# Walking Through a Binder Design Run Against a TetR-Family Regulator

The target is a TetR-family transcriptional regulator from *Streptococcus sobrinus*; the sequence shown may be one domain of it.

Target sequence: MTLDIRQEIEEALFDLLAVRKSLKTISIAELSEHAQVSRRTFYRYYTSKERVLTAYIDRLLDNYFRQIQTIELTDFENIICFFMDYWTKEAERMKVLQEAELLGLVPNRFYKSLTKFRDIIVNTPWHPDNQDSKQLIYDSRYLVGGLYSILDEWLRCDYPEMDVEEITRLALKASRRMR

Starting binder sequence: DDDDDDDDERRREARQFLLGMAKTIVAFYANDSEEDRQAARRMLQYFERLANDDDFLDAFADDDDD

Here is the predicted structure of the unmutated complex.
Amino acid sequence: MTLDIRQEIEEALFDLLAVRKSLKTISIAELSEHAQVSRRTFYRYYTSKERVLTAYIDRLLDNYFRQIQTIELTDFENIICFFMDYWTKEAERMKVLQEAELLGLVPNRFYKSLTKFRDIIVNTPWHPDNQDSKQLIYDSRYLVGGLYSILDEWLRCDYPEMDVEEITRLALKASRRMR
Amino acid sequence: DDDDDDDDERRREARQFLLGMAKTIVAFYANDSEEDRQAARRMLQYFERLANDDDFLDAFADDDDD
């Protein structure tokens, strides 16, 4: 019921992106008008329209990192199921991003976050048998990149007809084969 | 006063970020062998110790240049 100006601007941007399929063609004047705010009000909350998207993605990532802490690390497949369940809940907006050629922002924000951990990972005595800690970084890029690529294919070719349970099963099967 | 609340929130966010990313990066090792699963658990325990170190969290949060 209570309106949130940030949420109204975010919804307006996604409404316009769904039609225009290009961020560049959307002016801040149009975005502000659709959100029913002045340009001055828009700039009080965001420095740019691009920041509206990255703020949305960062909020999703913060929530992802909070929720994954509840997943028991007893089975690799629990992580994949969580990843697929989490991101497919955003499928409608992910489809809008995919059609505007902006879906890549999602994994790129994740990779930027991973870079912050690189020095910690590289310098951590993570395994008593002196395994190369850089392997964790490349394994993470492989897994995350592959899962986002699977989401991209699903959004492009099989969404919404193929349901979440089926694409999750395909993601699990692909992940097992690549081990 | 507001600075103290911002520091606590910043630490909470940094802690969530550190622990969530750590769990994600060790995910490959959950399936390979019991040894690898135990190594992944030890890595998570190490990150949990870092996540309880306020000096580390303050430095980690301040390193964000973007």
């Amino acid at each position: 019921m209570t309106l949130d100006i940030r949420q109204e601007i975010e919804e307006a941007l996604f409404d316009l992106l769904a039609v225009r399929k290009s961020l560049k063609t959307i002016s801040i004047a149009e975005l502000s008008e659709h959100a029913q705010v002045s340009r001055r009000t828009f700039y009080r909350y965001y420095t740019s329209k691009e920041r509206v998207l990255t703020a949305y993605i960062d909020r999703l990532l913060d929530n992802y990192f909070r929720q994954i802490q509840t997943i028991e690390l007893t089975d690799f497949e629990n992580i994949i199921c969580f990843f697929m369940d989490y991101w497919t809940k955003e499928a409608e907006r992910m489809k809008v991003l995919q059609e505007a050629e902006l879906l890549g922002l999602v994994p790129n924000r994740f990779y930027k976050s991973l870079t912050k951990f690189r020095d910690i990972i590289v310098n951590t005595p993570w395994h008593p048998d002196n395994q190369d800690s850089k392997q964790l970084i490349y394994d993470s890029r492989y897994l995350v990149g592959g899962l986002y690529s699977i989401l991209d294919e699903w959004l492009r070719c099989d969404y919404p007809e193929m349901d979440v349970e089926e694409i999750t099963r395909l993601a699990l099967k692909a992940s097992r084969r690549m081990r | 006063d507001d600075d103290d609340d911002d520091d606590d929130e910043r630490r909470r966010e940094a802690r969530q970020f550190l622990l969530g990313m750590a769990k994600t990066i060790v995910a490959f090792y959950a399936n390979d062998s019991e040894e690898d699963r135990q190594a992944a658990r030890r890595m998570l325990q190490y990150f949990e110790r870092l996540a309880n170190d306020d000096d580390f969290l303050d430095a980690f949060a301040d390193d964000d240049d973007d």

Every structure and every statement about binding here is inferred from computed models; nothing was measured.

## Round 1: methionine 21 to glutamate, arginine 41 to aspartate

The starting design is the first running best. Its Met21, on helix 1, packs against the target's Phe65, Phe110, Ser113, Leu114 and Phe117. Arg41, on helix 2, only grazes the target's Leu73.

Effect on predicted affinity of the two swaps together: detrimental. The running best stays as it is. The model settles on no reliable pose for the variant, so its new contacts are unknown. A charged glutamate probably suits that largely nonpolar, aromatic cluster poorly, though the round cannot separate the two swaps.

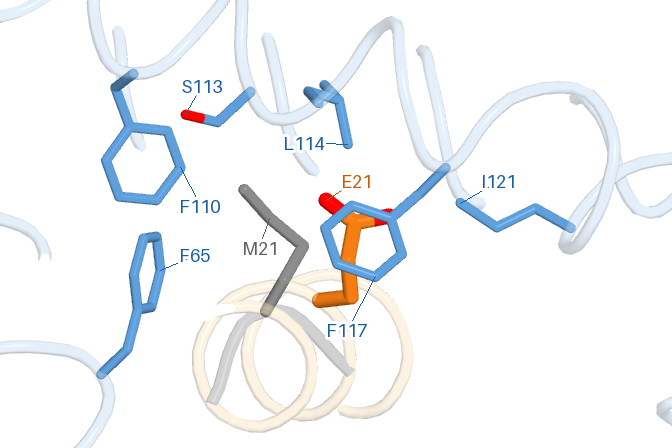
Close-up of methionine 21 to glutamate (old side chain gray, new one orange) near the target's Phe65, Phe110, Leu114 and Phe117 (blue), with the variant laid onto the earlier design's pose. Only one of the repeated predictions is pictured each time, with dashes for its possible hydrogen bonds; the text counts only contacts that most of the models share.

## Round 2: alanine 30 to leucine, alanine 39 to aspartate

Ala30 sits in the loop after helix 1, lightly brushing the target's Leu73, Asp75 and Phe76. Ala39, on helix 2, packs against the target's His127.

In the model, the variant engages the target less strongly than the running best does, so neither swap is kept. Its pose is too uncertain to read contacts from. Leucine adds bulk and aspartate adds charge where alanine has neither; either could contribute.

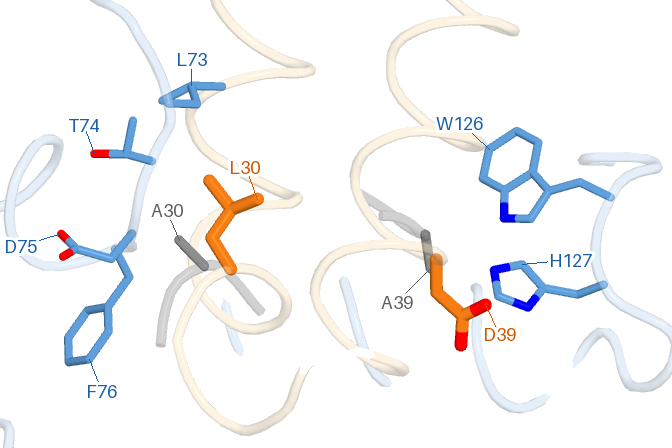
Close-up of alanine 30 to leucine and alanine 39 to aspartate, with the target's Leu73, Asp75, Phe76, Trp126 and His127.

## Round 3: tyrosine 29 to lysine, alanine 30 to isoleucine, asparagine 31 to leucine

Tyr29, near the end of helix 1, packs on the target's Trp126 and Leu136 and hydrogen-bonds to its Asp139. Ala30 makes the same light contacts as before, and Asn31, in the loop, packs on the target's Phe76.

Seemingly, the variant's predicted affinity for the target is about the same as that of the running best, which stays in place. No trustworthy pose shows how the new residues sit. Lysine's positive charge could still suit the target's Asp139, perhaps offsetting the lost aromatic ring, but the contacts cannot confirm it.

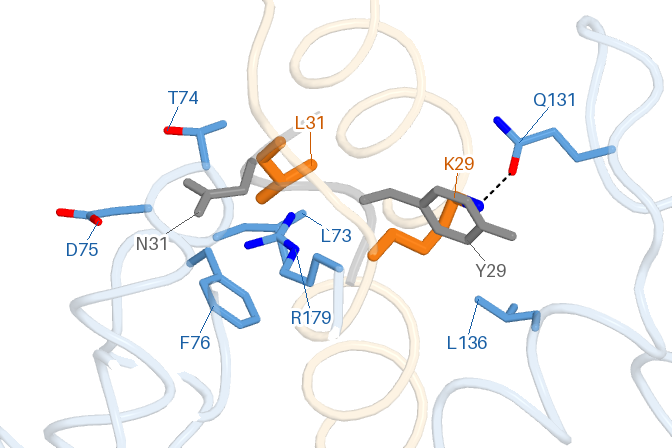
Close-up of tyrosine 29 to lysine and asparagine 31 to leucine, with the target's Asp75, Phe76, Leu136 and Arg179 among the residues drawn.

## Round 4: lysine 23 to proline, arginine 42 to leucine

Lys23, in the middle of helix 1, uses its side chain to hydrogen-bond to the backbone of the target's Ile68, Gln69 and Ile71, and also packs on Ile68. Arg42, on helix 2, makes slight contact with the target's Pro128.

Logged prediction for the pair of swaps: binder likely looser than the running best, which is unchanged. The variant's placement is unclear. Proline's side chain has no polar group to replace lysine's hydrogen bonds, a likely part of the loss, although leucine 42 came along too.

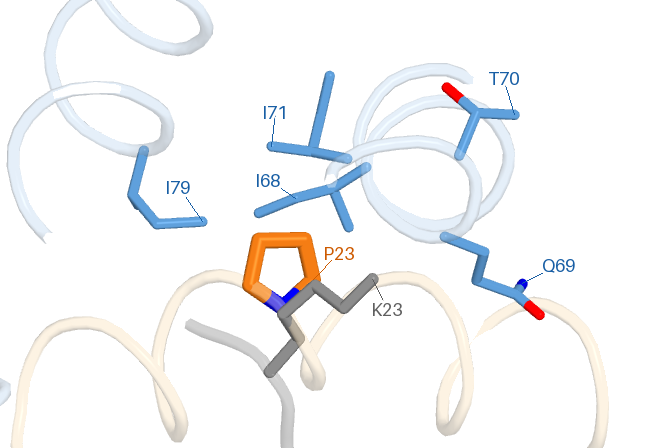
Close-up of lysine 23 to proline near the target's Ile68, Gln69, Thr70 and Ile71, with the variant laid onto the earlier design's pose.

## Round 5: glycine 20 to arginine, arginine 42 to isoleucine, phenylalanine 56 to leucine

Gly20, on helix 1, lies close to the target's Phe65, Ile68 and Gln69 but makes little contact. Arg42 is again at the edge, near Pro128. Phe56, on helix 3, packs on the target's Ile120.

If these swaps go ahead, the running best is expected to remain the better binder of the target, so they are dropped. The model gives no dependable view of the new contacts. Arginine is large and charged where glycine has no side chain at all, so crowding is one plausible cause among three changes.

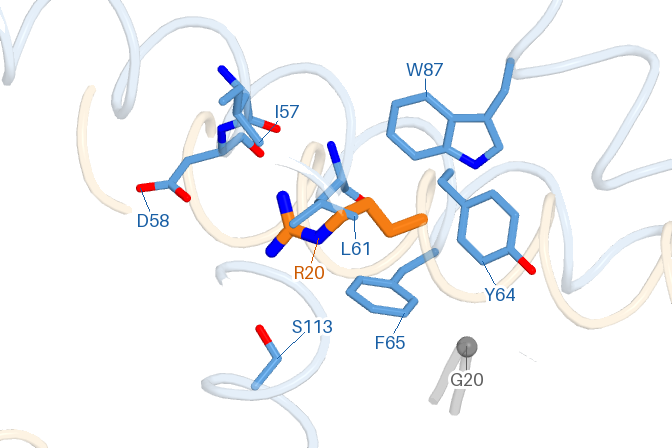
Close-up of glycine 20 to arginine near the target's Asp58, Tyr64, Phe65 and Ser113, with the variant laid onto the earlier design's pose.

## Round 6: leucine 18 to serine, methionine 21 to asparagine, tyrosine 29 to alanine

All three residues are on helix 1. Leu18 packs on the target's Phe117, Met21 fills the cluster described in round 1, and Tyr29 contacts the target's Trp126, Leu136 and Asp139.

The binder with these swaps should, by prediction, bind the target less avidly than the running best, which carries on unchanged. The variant's own contacts cannot be read with confidence. Together the swaps remove much nonpolar and aromatic surface, which probably matters, but no single one can be blamed.

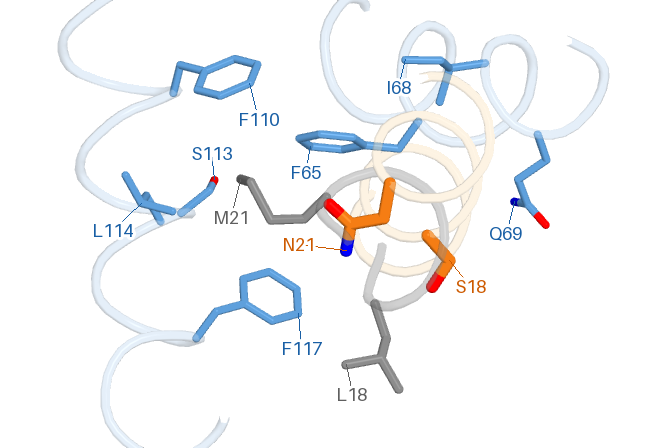
Close-up of leucine 18 to serine and methionine 21 to asparagine, with the target's Phe65, Phe110, Leu114 and Phe117 among the residues drawn.

## Round 7: leucine 19 to isoleucine, phenylalanine 28 to tyrosine

Leu19, on helix 1, packs on the target's Gln69. Phe28, further along the same helix, packs on the target's Phe76 and Leu143.

Effect on predicted affinity of the two swaps: detrimental, so both are set aside. Again the pose is unresolved. Tyrosine brings a polar hydroxyl to a nonpolar contact, which may be unwelcome, but isoleucine 19 could also share the cost.

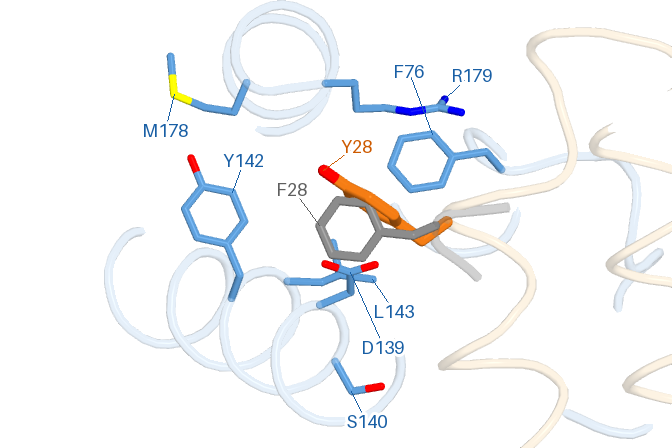
Close-up of phenylalanine 28 to tyrosine, with the target's Phe76, Asp139, Leu143 and Arg179 among the residues drawn.

## Round 8: threonine 24 to isoleucine

Thr24, on helix 1, hydrogen-bonds to the target's Tyr64. This is the only swap in the round.

In the model, the variant engages the target more strongly than the running best does, and isoleucine 24 is carried forward. Ile24 gives up the hydrogen bond and packs on the target's Ile68 and Ile79. The whole pose shifts: Phe17 gains the target's Phe110, while Leu19 loses Gln69 and Met21 loses Ser113 and Phe117. Glu13 now packs on the target's Asp62, with two like charges close together. The likely gain is a larger nonpolar side chain meeting nonpolar neighbors.

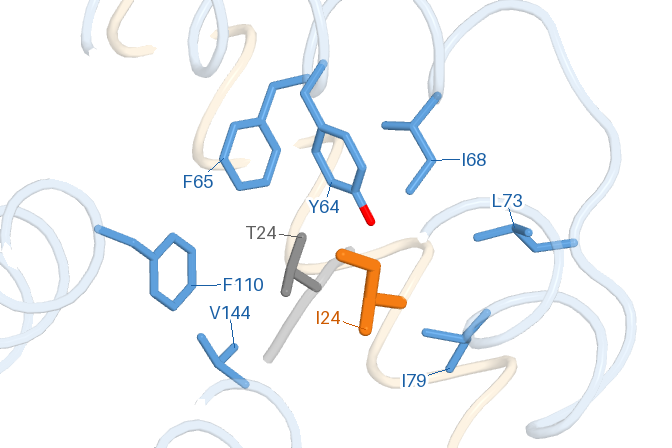
Close-up of threonine 24 to isoleucine, with the target's Tyr64, Phe65, Ile68 and Ile79 among the residues drawn.

## Round 9: phenylalanine 60 to aspartate, aspartate 63 to glycine

Phe60, on helix 3, packs on the target's Lys116, Phe117 and Ile120, and its backbone hydrogen-bonds to Lys116. Asp63, in the tail that follows, has only a marginal contact with Lys116.

Seemingly, the variant's predicted affinity for the target is lower than that of the running best, which keeps threonine 24 to isoleucine and nothing new. No firm pose emerges. A negative charge might suit Lys116 but not Phe117 or Ile120; the contacts do not settle which effect matters.

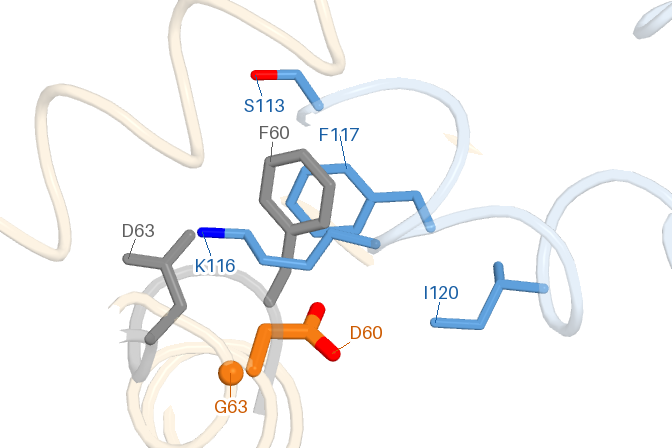
Close-up of phenylalanine 60 to aspartate and aspartate 63 to glycine, with the target's Ser113, Lys116, Phe117 and Ile120.

## Round 10: alanine 27 to lysine, aspartate 66 to glutamine

Ala27, on helix 1, packs on the target's Leu73, Asp75 and Ile79, and shares a backbone-to-backbone hydrogen bond with Phe76. Asp66, the last residue, is only loosely near the target's Thr47 and Lys112.

Logged prediction for this pair: binder likely far looser than the running best, which remains as it was. Where the variant sits is uncertain. Lysine is long and charged where a small alanine lies close to the target, so poor fit at 27 is a reasonable suspicion, not an isolated finding.

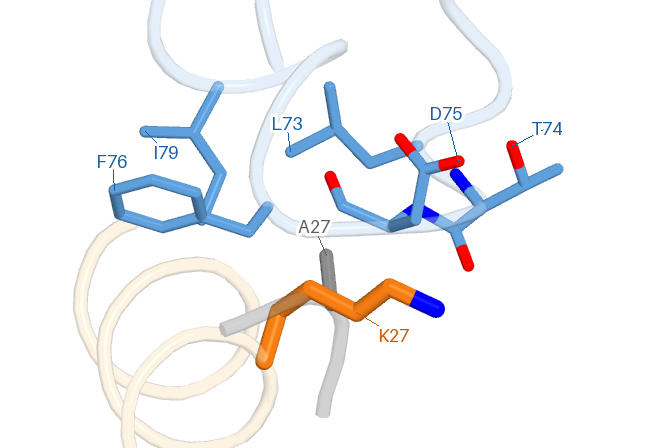
Close-up of alanine 27 to lysine near the target's Leu73, Asp75, Phe76 and Ile79, with the variant laid onto the earlier design's pose.

## Round 11: alanine 39 to lysine, phenylalanine 60 to glycine

In the current pose, Ala39 has just a glancing contact with the target's Asp132. Phe60 still packs on Lys116, Phe117 and Ile120, with its backbone bonded to Lys116.

If the two swaps go ahead, the running best is predicted to be the better binder of the target, so it holds. The model offers no clear new contacts. Glycine has no side chain to pack with, which may explain part of the drop; the role of lysine 39 is left open.

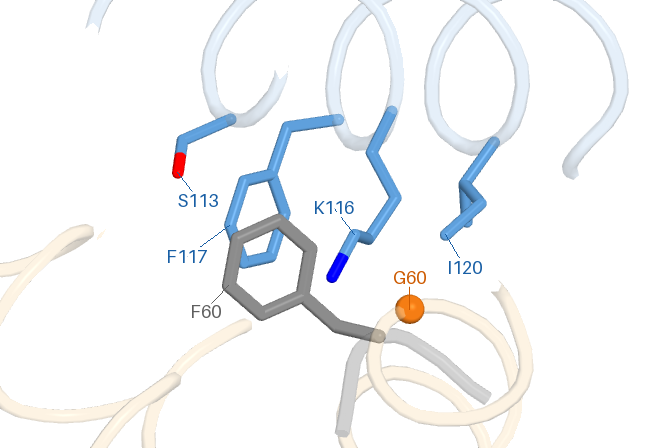
Close-up of phenylalanine 60 to glycine, with the target's Ser113, Lys116, Phe117 and Ile120.

## Round 12: glutamine 16 to asparagine, methionine 21 to phenylalanine

Gln16, on helix 1, packs on the target's Arg66 and makes a backbone hydrogen bond to Gln69. Met21 now packs on Phe65, Phe110 and Leu114.

The binder with both swaps should, by prediction, bind the target more avidly than the running best, and both are carried forward. Asn16 hydrogen-bonds to the target's Asp62 and Gln69 and packs on Phe65 and Arg66. Phe21 packs on Leu114, Leu136 and Ser140. Elsewhere, Leu19 regains Gln69 and Ile24 gains Phe65, while Asp32 loses a salt bridge with the target's Arg179. An aromatic ring at 21 plausibly suits this nonpolar region, but the credit is shared with asparagine 16.

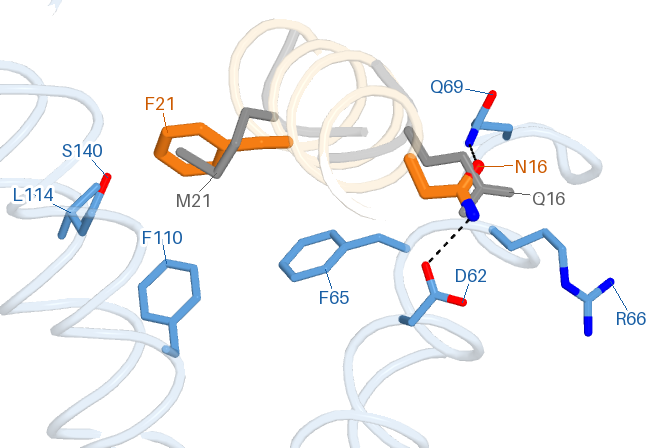
Close-up of glutamine 16 to asparagine and methionine 21 to phenylalanine, with the target's Asp62, Arg66, Gln69 and Leu114 among the residues drawn.

## Round 13: asparagine 16 to phenylalanine, lysine 23 to arginine, alanine 27 to arginine

Asn16 holds the hydrogen bonds just described. Lys23 still bonds to the backbone of the target's Ile68, Gln69 and Ile71, and Ala27 still nestles against Leu73, Asp75 and Ile79.

Effect on predicted affinity of the three swaps: strongly detrimental. None is kept. The variant has no well-defined pose. Phenylalanine cannot replace asparagine's side-chain hydrogen bonds, and arginine is bulky at 27, but the damage cannot be divided among the three.

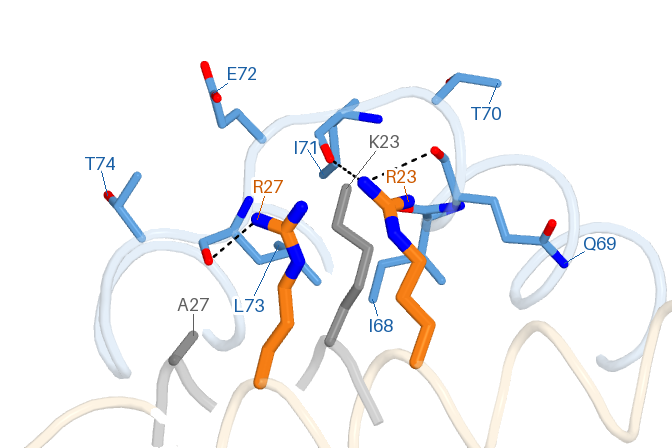
Close-up of lysine 23 to arginine and alanine 27 to arginine, with the target's Ile68, Gln69, Ile71 and Leu73 among the residues drawn.

## Round 14: glutamate 13 to methionine, aspartate 36 to glutamate

Glu13, on helix 1, packs on the target's Asp62 despite their matching negative charges. Asp36, on helix 2, has no lasting contact with the target.

In the model, the variant engages the target more strongly than the running best does, and both swaps are carried forward. Met13 packs on the target's Asp58 and Asp62; Glu36 still has no stable contact. Arg42 gains a side-chain hydrogen bond to the backbone of Trp126, while Phe60 loses Ile120. Relief of the charge clash at 13 is the likeliest reason, though glutamate 36 was not tested apart.

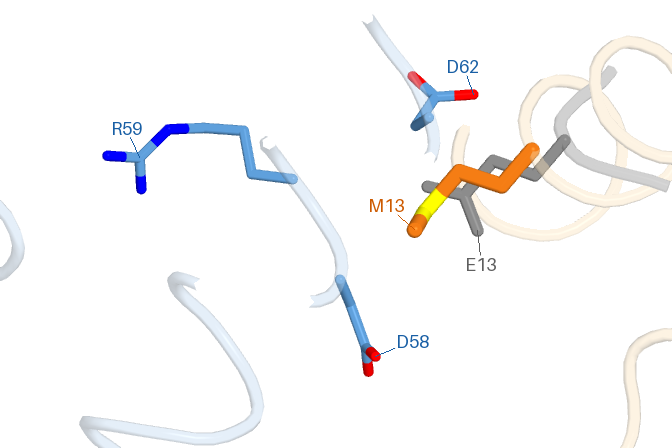
Close-up of glutamate 13 to methionine, with the target's Asp58, Arg59 and Asp62.

## Round 15: methionine 43 to valine, tyrosine 46 to glutamate, phenylalanine 47 to leucine

These three lie on helix 2. Met43 packs on the target's Trp126 and Leu136, Tyr46 on Trp126, and Phe47 on Phe117.

Seemingly, the variant's predicted affinity for the target is about the same as that of the running best, which stays. Val43 and Glu46 both keep Trp126, and Leu47 keeps Phe117. Phe60 regains Ile120, but Leu18 loses Phe117 and Arg42 loses its hydrogen bond. The preserved main contacts may explain the even result.

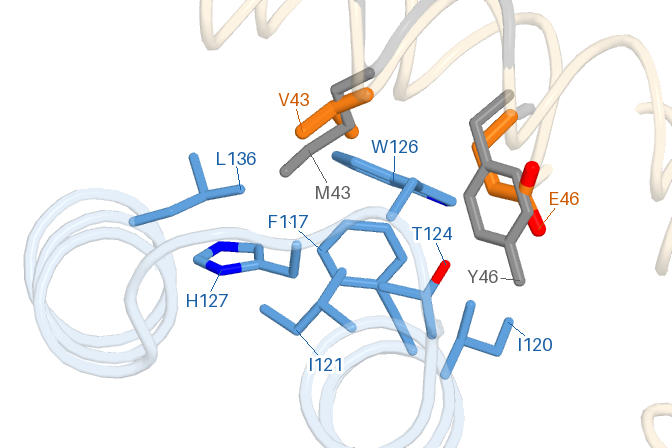
Close-up of methionine 43 to valine and tyrosine 46 to glutamate, with the target's Ile120, Trp126, His127 and Leu136 among the residues drawn.

## Round 16: alanine 27 to tyrosine, methionine 43 to phenylalanine

Ala27 keeps its snug contacts and its backbone bond with Phe76. Met43 packs on Trp126 and Leu136.

Logged prediction for this pair: binder likely looser than the running best, so neither swap is adopted. Yet Tyr27 keeps the old contacts, adds Thr74 and hydrogen-bonds to the backbone of Leu73, and Phe43 adds Thr124. Arg42 loses its bond to Trp126. The added contacts do not explain the decline; tyrosine's size at 27 is only a possible cause.

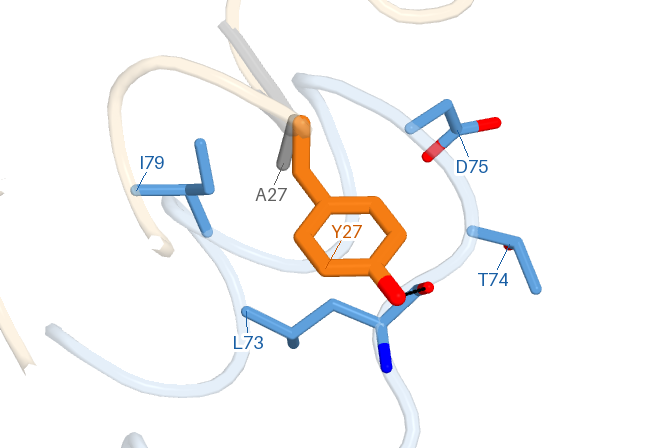
Close-up of alanine 27 to tyrosine, with the target's Leu73, Thr74, Asp75 and Ile79.

## Round 17: alanine 30 to tyrosine, arginine 42 to tyrosine, methionine 43 to leucine

Ala30 packs on the target's Asp75, Arg42 hydrogen-bonds to the backbone of Trp126, and Met43 contacts Trp126 and Leu136.

If all three go ahead, the running best is expected to be the better binder of the target, so it stands. Tyr30 packs on Thr74 instead, Tyr42 has only a faint contact with Trp126, and Leu43 keeps Trp126 but not Leu136. Lys23 also loses its contacts with Ile68. The lost hydrogen bonds probably contribute, without singling out one swap.

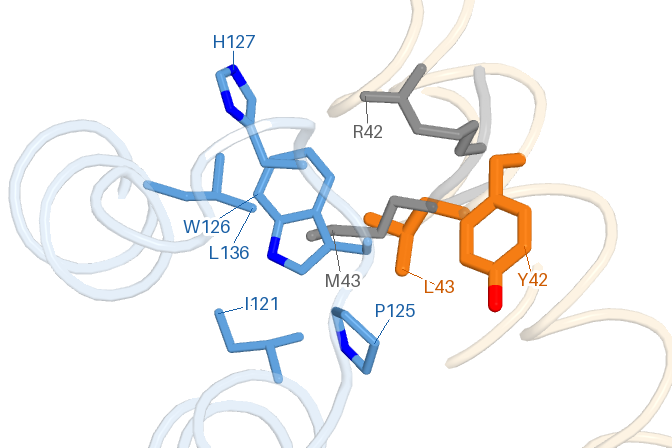
Close-up of arginine 42 to tyrosine and methionine 43 to leucine, with the target's Ile121, Trp126, His127 and Leu136 among the residues drawn.

## Round 18: alanine 14 to leucine, tyrosine 46 to lysine, phenylalanine 60 to asparagine

Ala14, on helix 1, has no lasting target contact. Tyr46 packs on Trp126. Phe60 packs on Lys116 and Phe117, with its backbone bonded to Lys116.

The binder with these swaps should, by prediction, bind the target more avidly than the running best, and all three are kept. Leu14 packs on Phe117, and Lys46 on Ile120. Asn60 loses the packing but keeps the backbone bond. The binder's Asp6 gains a salt bridge with the target's Arg6, while Asp66 loses one with Arg51. Leucine's new nonpolar contact is a plausible contributor, but the swaps were not separated.

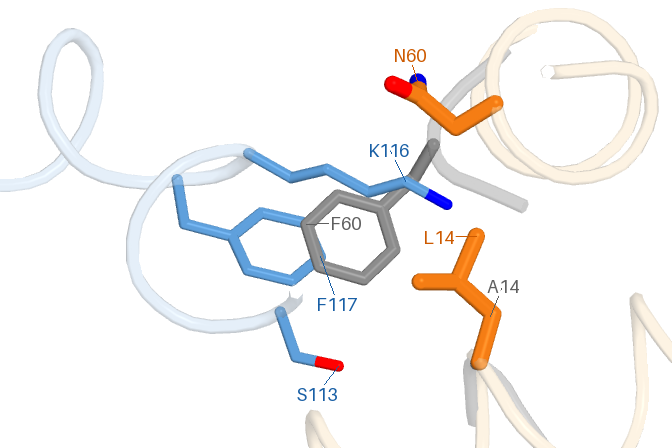
Close-up of alanine 14 to leucine and phenylalanine 60 to asparagine, with the target's Ser113, Lys116 and Phe117.

## The final design

The variant from round 18 is the overall best, and it is predicted to bind far more strongly than the starting design. It carries the swaps kept in rounds 8, 12, 14 and 18.

Final binder sequence: DDDDDDDDERRRMLRNFLLGFAKIIVAFYANDSEEERQAARRMLQKFERLANDDDFLDANADDDDD

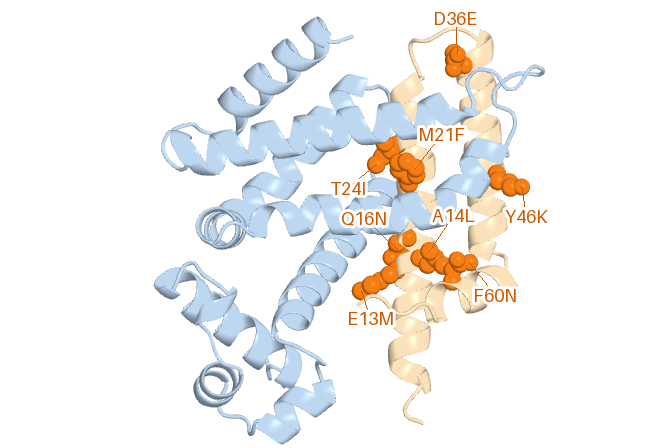
The whole final complex, with the target pale blue, the binder pale orange, and the side chains that differ from the start shown as orange spheres.

## What this target wants from a binder

Helix 1 carries most of the interface. The predictions favor nonpolar side chains at 14, 17, 18 and 21, facing the target's Phe65, Phe110, Leu114 and Phe117. At 21, phenylalanine appears in an improving round, while glutamate and asparagine appear in losing ones. The clearest lesson is at 24, where isoleucine was tested alone and improved on threonine, beside Ile68 and Ile79.

Near the target's Asp58 and Asp62, avoid another negative charge: methionine at 13 looks better than glutamate. Asparagine at 16 can hydrogen-bond to Asp62 and Gln69, and phenylalanine there belongs to a much weaker variant. Keep lysine at 23 for its bonds to the target's backbone; proline and arginine both came with losses, though never alone.

Position 27 seems to need a small residue. Lysine, arginine and tyrosine all arrived in losing rounds, each with company. Alanine at 39 is also the safer choice, since aspartate and lysine fared no better there.

On helix 2, arginine at 42 is worth keeping for its bond to the backbone of Trp126; leucine, isoleucine and tyrosine all came in losing sets. Position 46 appears tolerant: glutamate came in a level round and lysine in an improving one. At 60, asparagine is acceptable in the best design, whereas aspartate and glycine came with losses, and the contacts do not fully explain why.

Most of these swaps were tested in groups, so apart from isoleucine 24, each lesson is a lead to test alone.